Designing a minibinder against a cupin domain

This site asks a binder to handle two kinds of chemistry: a surface crowded with acidic side chains and arginines, and a pocket where aromatic rings sit beside hydrogen-bonding groups. The target is a cupin domain-containing protein from Actinomycetes. All structures and binding outcomes here are computational predictions, and none comes from an experiment.

Target sequence: MLRRSPSRRDRSGNPPMSIRPVVRRGTEGTTERWSDERGTLEFTTMIGDGTPTNELTAGTCRIRPQGSLHKHSHAASEIYYILSGSGVVHLAGTEHDIEAGDMVFIPSHSVHGITNPGTVDLEFIFTYAADSIEDERTKYA

Starting binder, 67 residues: SKVSPEERARDLEIIKKLKEALVIVHLILQDNPNIDPELRRALIELRGRLQSLIVYYRKKNDIPPKI

The predicted pose of the binder on its target:
């Protein structure tokens, strides 16, 4: 029985890195910080950044009080799961209050953003349908 | 400071290679739970340094988060 698609070679003709089961420990990630026209936030990509994985990229994001991830869109569909705190998610022109335990689905190319107008950190898991965190087609409004 | 198209292309290839190195380090650590403690410590330090370089090149090239 064949797999749904064969592996492909990279531009150099070398086989791609093998895809493997992965466990990333919670203490292993490196936090990246952004404070500019894209928002004010911190995030750690746990799967899809230096892991032997494909199809899904995932990590955690923290938005401090008054912080934000500004409106943007990308081809990969995405899910947020809210770990703690509360905030406001923008989904295709409509604002939604969200809180711990809530889940958000973001279709391909749908404009989205999330803000923390409150007084405690907003923390959530992000997972999107892409091989890795890098995507030159992400567009911020 | 802007990066030329040629410099950007080179930097993106560097990021790609640094991420391949991260995969190798991850696999050594995951596949060898009883590895020599000195080697384990060194690999953990190397992983941290590789990630810091990747973050540097992302910032240099204005590669935005996709979240």
């Amino acid at each position: 029985m064949l797999r749904r698609s064969p592996s492909r070679r990279d531009r150099s003709g070398n086989p791609p890195m093998s895809i493997r089961p992965v466990v990333r420990r919670g203490t292993e990630g490196t936090t990246e910080r952004w404070s500019d026209e894209r928002g004010t936030l911190e995030f750690t990509t746990m799967i899809g950044d230096g892991t032997p994985t494909n199809e899904l990229t995932a990590g955690t994001c923290r938005i401090r009080p008054q912080g934000s991830l500004h409106k943007h869109s990308h081809a990969a569909s995405e899910i947020y799961y809210i770990l703690s705190g509360s905030g406001v998610v923008h989904l295709a022109g409509t604002e939604h209050d969200i809180e711990a335990g809530d889940m958000v689905f973001i279709p391909s190319h749908s404009v989205h953003g999330i803000t923390n107008p409150g007084t405690v950190d907003l923390e959530f898991i992000f997972t999107y349908a892409a091989d890795s965190i890098e995507d030159e087609r992400t567009k911020y409004a | 400071s802007k990066v030329s198209p040629e410099e950007r292309a080179r930097d993106l290839e560097i990021i790609k290679k640094l991420k391949e190195a991260l995969v190798i380090v991850h696999l050594i650590l995951q596949d060898n739970p009883n590895i020599d403690p000195e080697l384990r410590r060194a690999l953990i330090e190397l992983r941290g340094r590789l990630q810091s370089l990747i973050v540097y090149y992302r910032k240099k090239n204005d590669i935005p988060p996709k979240i």

The binder lays two helices across the target and extends its C-terminal loop into the pocket. Mutations are always in the binder, and each variant is made from and compared with the working design, meaning the best one so far.

The first variant combines H26->F in helix 1, K59->Q in helix 2 and P64->M in the loop, and is expected to be a stronger binder. F26 rests against target V22, R24 and P52, which histidine only grazed. Q59 trades a hydrogen bond to target R33's backbone for contact with W34, while M64 keeps target R38 and exchanges Y140 for L41. Better packing may explain the gain, though no single mutation can be credited. All three carry forward.

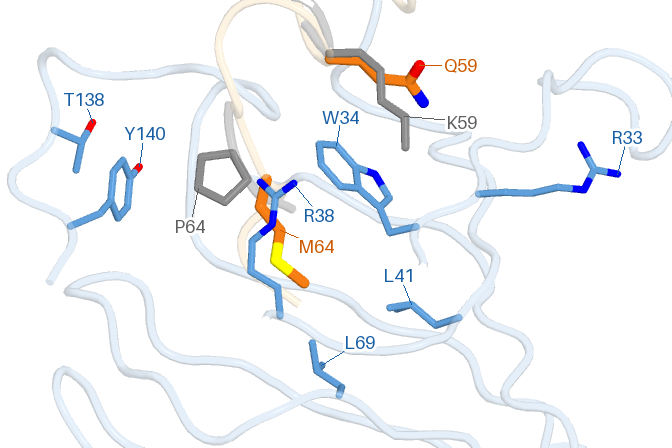
P64->M and K59->Q near target R33, W34, R38 and L41, with old side chains gray, new ones orange and target residues blue. These views use one predicted model apiece and draw its polar contacts as dashes; the text follows the consensus of the predictions, so the two can differ.

With K19->A and V23->L in helix 1, the prediction is a weaker binder. Alanine gives up salt bridges to target D49 and E134, and leucine keeps target T51 and P52 but loses M17 and G50. Either the missing charge or the altered fit could be responsible, and neither mutation is kept.

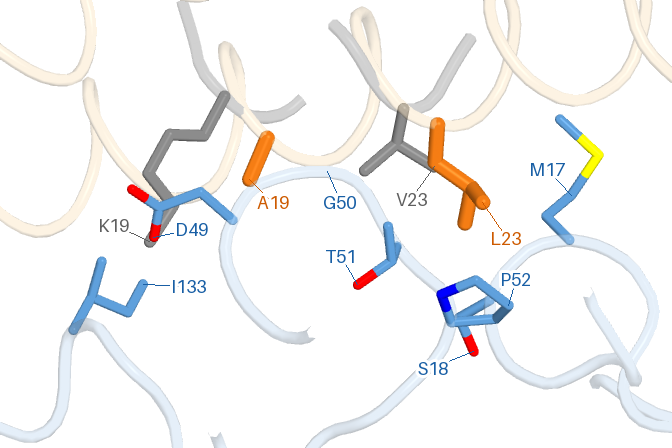
V23->L and K19->A beside target M17, D49, G50 and P52.

Combining K17->S, R58->L and D62->I is expected to weaken binding. The variant cannot be placed reliably, so only the old contacts offer clues. In helix 2, R58 pairs with target E32, D49 and E134, an acidic cluster that leucine would probably suit poorly. K17 hydrogen-bonds to target N14, and D62's backbone to target R38. The working design stands.

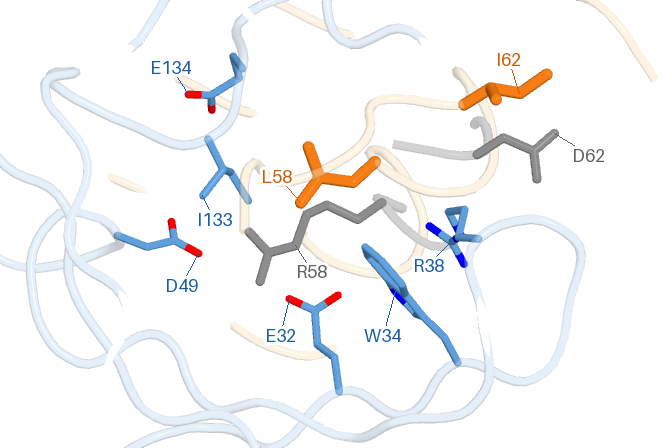
R58->L and D62->I with target E32, R38, D49 and E134.

L27->V in helix 1 and V55->A in helix 2 give a weaker predicted binder and are dropped. V27 still lies against target R20, but A55 has no consistent partner where valine met target E32. That points tentatively to position 55.

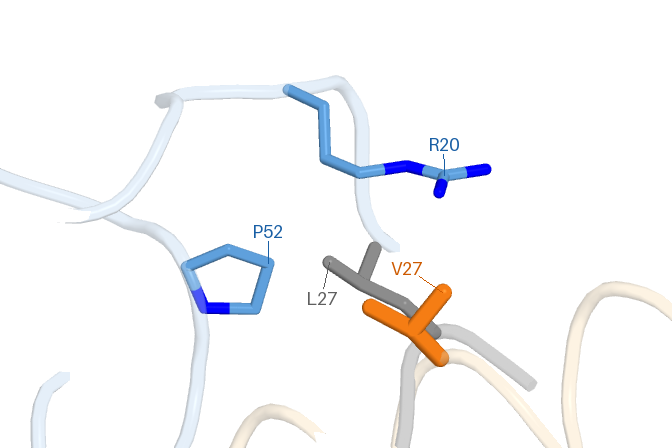
L27->V next to target R20 and P52.

At the loop's tip, K66->P with I67->V is expected to make a stronger binder. P66 keeps target H74 and Y128, exchanges Y140 for I133 and E136, and adds a backbone hydrogen bond to H74. V67 stays among target F43, L69, F124 and F126, now also pressing against Y80, although its backbone bond to H72 goes. Proline may stiffen the loop in a useful shape, but the two effects cannot be separated. Both join the working design.

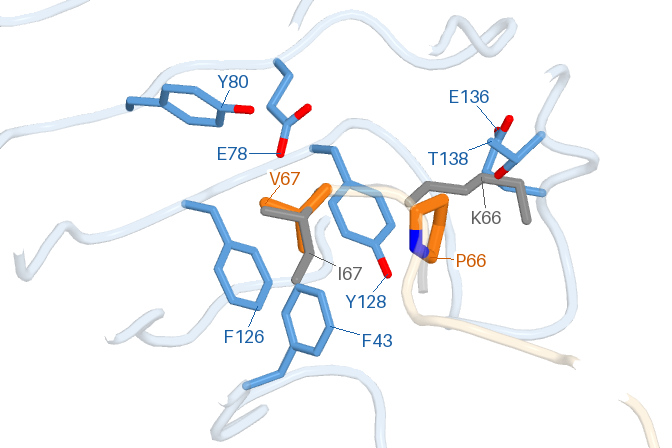
I67->V and K66->P among target F43, Y80, F126 and Y128.

V23->A plus P65->K is expected to bind much more weakly and is discarded. No dependable bound structure emerges. Alanine trims a side chain that met target M17, G50, T51 and P52, while lysine puts a flexible, charged group where proline nestled among target E32, W34, F43 and I133. Either could spoil the fit.

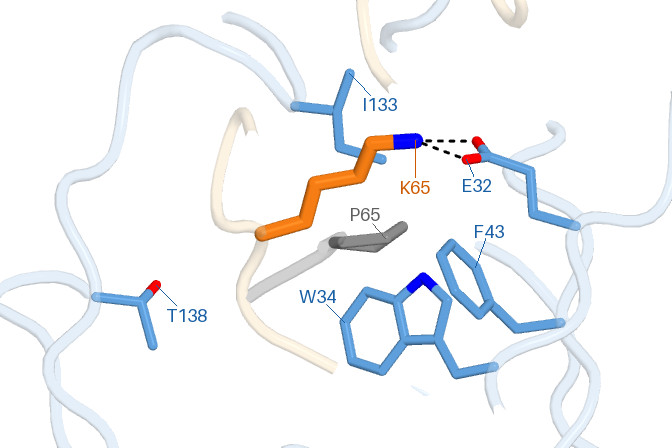
P65->K near target E32, W34, F43 and I133.

On its own, V55->A yields a weaker predicted binder. Alanine still reaches target E32, but binder Q51 loses its hydrogen bond to target E28's backbone, and binder P65 slips away from target E32 and W34. Valine's bulk seems to help seat other parts of the interface, so it stays.

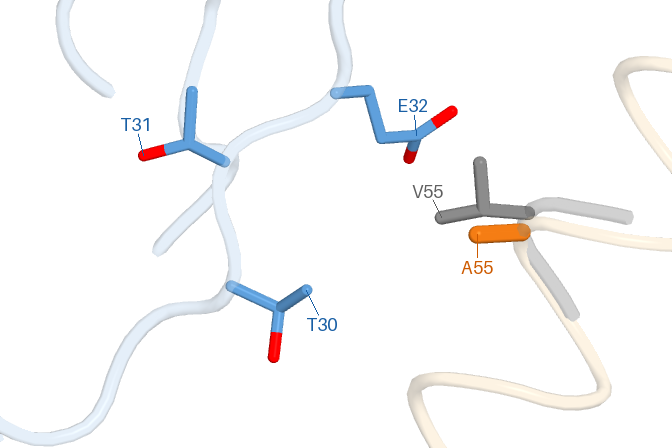
V55->A beside target T30, T31 and E32.

Pairing D31->S with P65->M is expected to give a far weaker binder. Serine loses the salt bridge from helix 1 to target R20. Methionine retains proline's partners and even adds a backbone hydrogen bond to target Y140, so any cost there may lie in loop flexibility. Neither is retained.

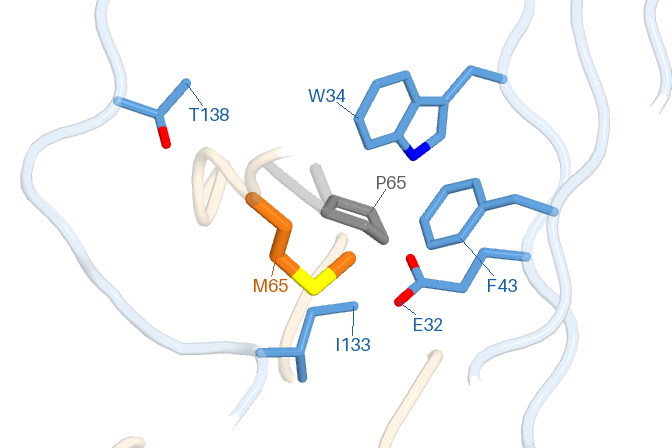
P65->M among target E32, W34, F43 and I133.

In helix 2, R47->Q with V55->T lowers predicted binding sharply. Glutamine forfeits the salt bridge to target E28, and threonine, valine's more polar look-alike, only skims target E32. Binder K19 also loses its pairing with target D49. Poorer charge matching is a plausible cause, and the working design is unchanged.

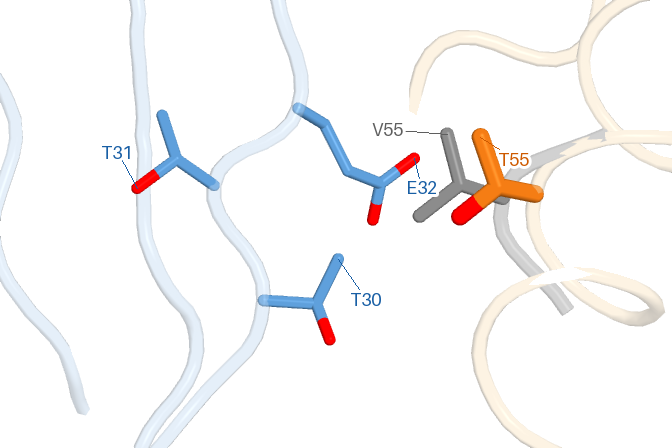
V55->T alongside target T30, T31 and E32.

The single mutation L27->D is expected to produce a stronger binder. Leucine simply leaned on target R20, whereas aspartate keeps that contact and adds a salt bridge, joining binder D31 at the same arginine. Nearby, binder F26 shifts from target V22 and P52 to E28 and G50. Charge complementarity is the likely benefit, and D27 carries forward.

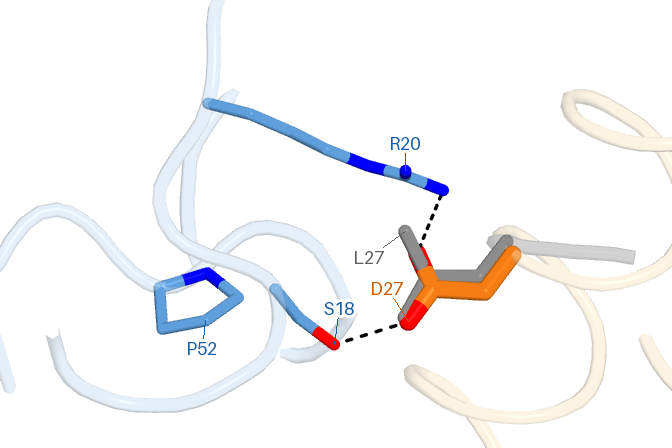
L27->D with target S18, R20 and P52.

A variant carrying M64->G, P65->T and V67->L is predicted to be a much weaker binder. Glycine abandons methionine's contacts with target W34, R38 and F43, and threonine keeps only W34 from proline's partners. L67 still occupies the pocket, so a looser, less well packed loop just before it may be the problem. All three are dropped.

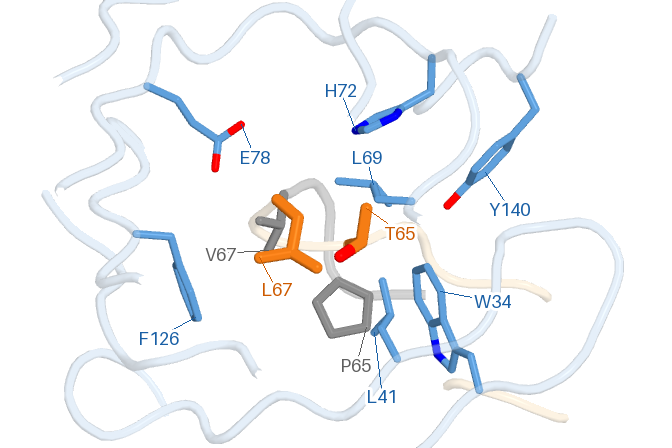
V67->L and P65->T near target W34, L41, L69 and F126.

For V55->A, I63->L and P66->F together, far weaker binding is expected. L63 exchanges target I133 for E136. F66 still meets target H74 and Y128 but lacks proline's backbone bond to H74 and its contacts with I133 and E136. Since V55->A was unfavorable alone, the loop's share of the loss is uncertain. None is kept.

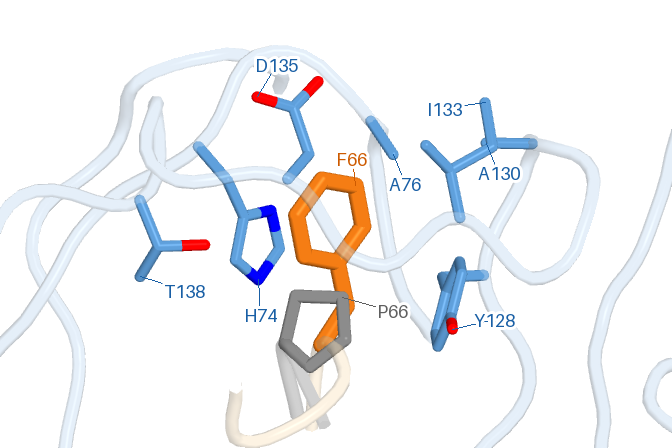
P66->F beside target H74, A76, Y128 and D135.

V23->N, D27->Q and P65->K make a much weaker binder in the predictions. N23 holds on to target G50 and P52, but Q27 loses the salt bridge to target R20. K65 finds a hydrogen bond to target T45 and a salt bridge to D49 while leaving E32, W34 and I133. These new polar contacts apparently cannot offset the losses, and the variant is set aside.

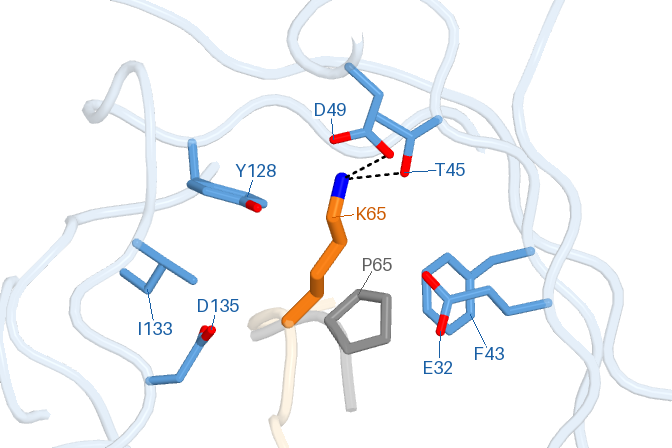
P65->K with target F43, T45, D49 and I133.

Introducing D27->N and Q59->M is expected to weaken binding greatly. Asparagine has aspartate's size without its charge and only brushes target R20. Methionine still lies against target W34, but its side chain cannot replace glutamine's hydrogen bond to target R33's backbone. Both polar interactions may matter, and D27 and Q59 remain.

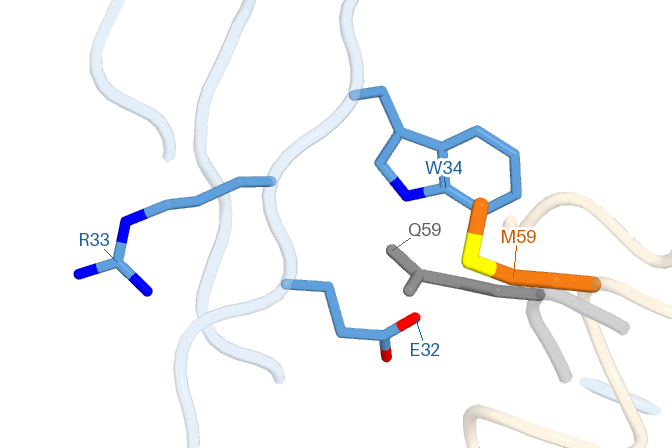
Q59->M next to target E32, R33 and W34.

I15->R alone, in helix 1, gives a far weaker predicted binder. Isoleucine touches target E134, so arginine might seem a natural partner, yet the variant has no trustworthy placement. Perhaps the longer, charged side chain does not fit, but the contacts cannot settle this. I15 stays.

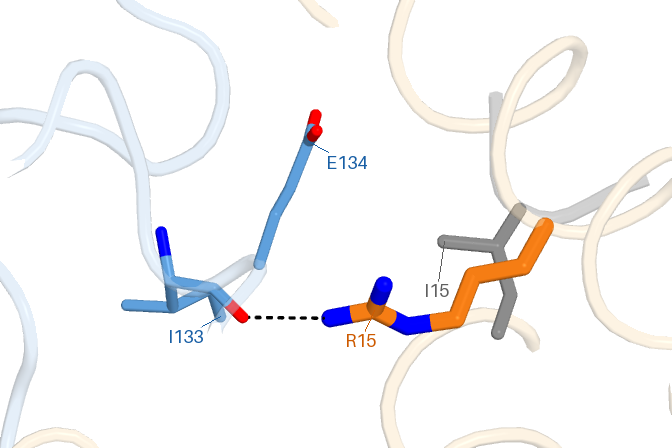
I15->R near target I133 and E134.

With F26->L and P65->T, the design is expected to be a much weaker binder. Leucine retains target R24, E28 and G50, while threonine keeps target W34, F43 and I133 and hydrogen-bonds to E32. These local contacts explain little. Elsewhere, binder Q51 loses its bond to target T30 and binder Q59 leaves target R33 and W34, suggesting that helix 2 shifts. Neither mutation is adopted.

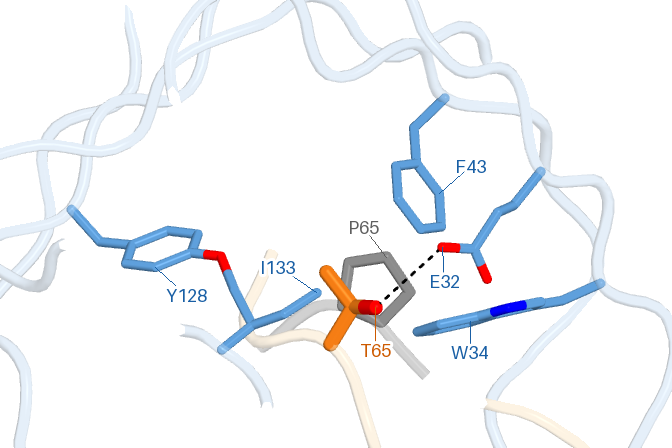
P65->T among target E32, W34, F43 and I133.

D31->Q, D62->P and V67->R together bring a large drop in predicted binding, and no reliable complex emerges. The aspartates had formed salt bridges with target R20 and R38 respectively, and arginine probably suits the largely hydrophobic pocket much less well than valine. The working design is retained.

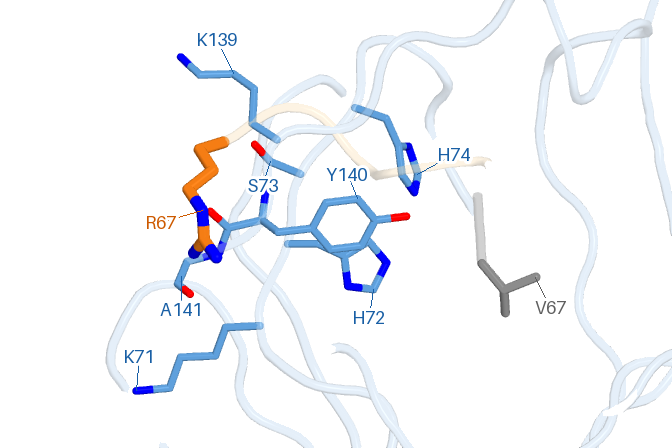
V67->R, with the variant overlaid on the working design's pose, near target H72, H74 and Y140.

The best design overall carries H26->F, L27->D, K59->Q, P64->M, K66->P and I67->V. It is expected to be a far stronger binder than the starting design, and its interface is modelled with confidence.

Final sequence: SKVSPEERARDLEIIKKLKEALVIVFDILQDNPNIDPELRRALIELRGRLQSLIVYYRQKNDIMPPV

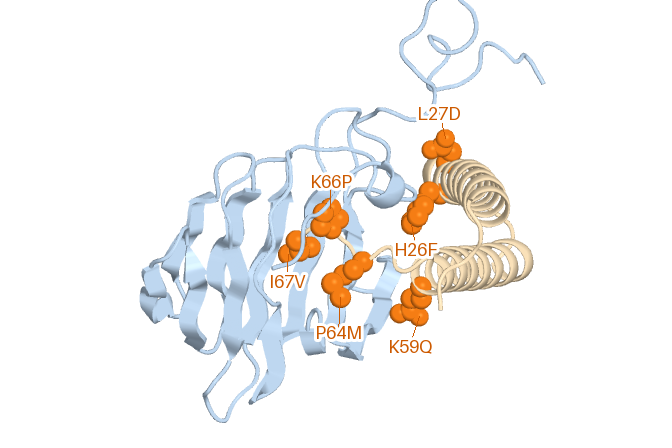
The whole final complex, with the target pale blue, the binder pale orange and side chains that differ from the start as orange spheres.

Along the helices, the predictions favor matched charges: acidic D27 and D31 against target R20, and basic K19, R47 and R58 against the target's acidic E28, E32, D49 and E134. Between these, they favor nonpolar I15, V23, F26 and V55, with Q51 and Q59 hydrogen-bonding to the target's backbone. The evidence is cleanest at positions 15, 27 and 55, which were each changed alone.

In the loop, the predictions favor D62 paired with target R38, followed by a hydrophobic, proline-rich ending. M64 and P65 cover target W34 and F43, P66 meets target H74 and Y128, and compact V67 sits in the pocket with its backbone bonded to target Y80 and H112. They argue against removing the paired charges, shrinking V55, or putting arginine at position 15 merely because a glutamate is nearby. Replacing P65 also looks risky: every variant that did so is predicted to bind far more weakly, although each carried other mutations too.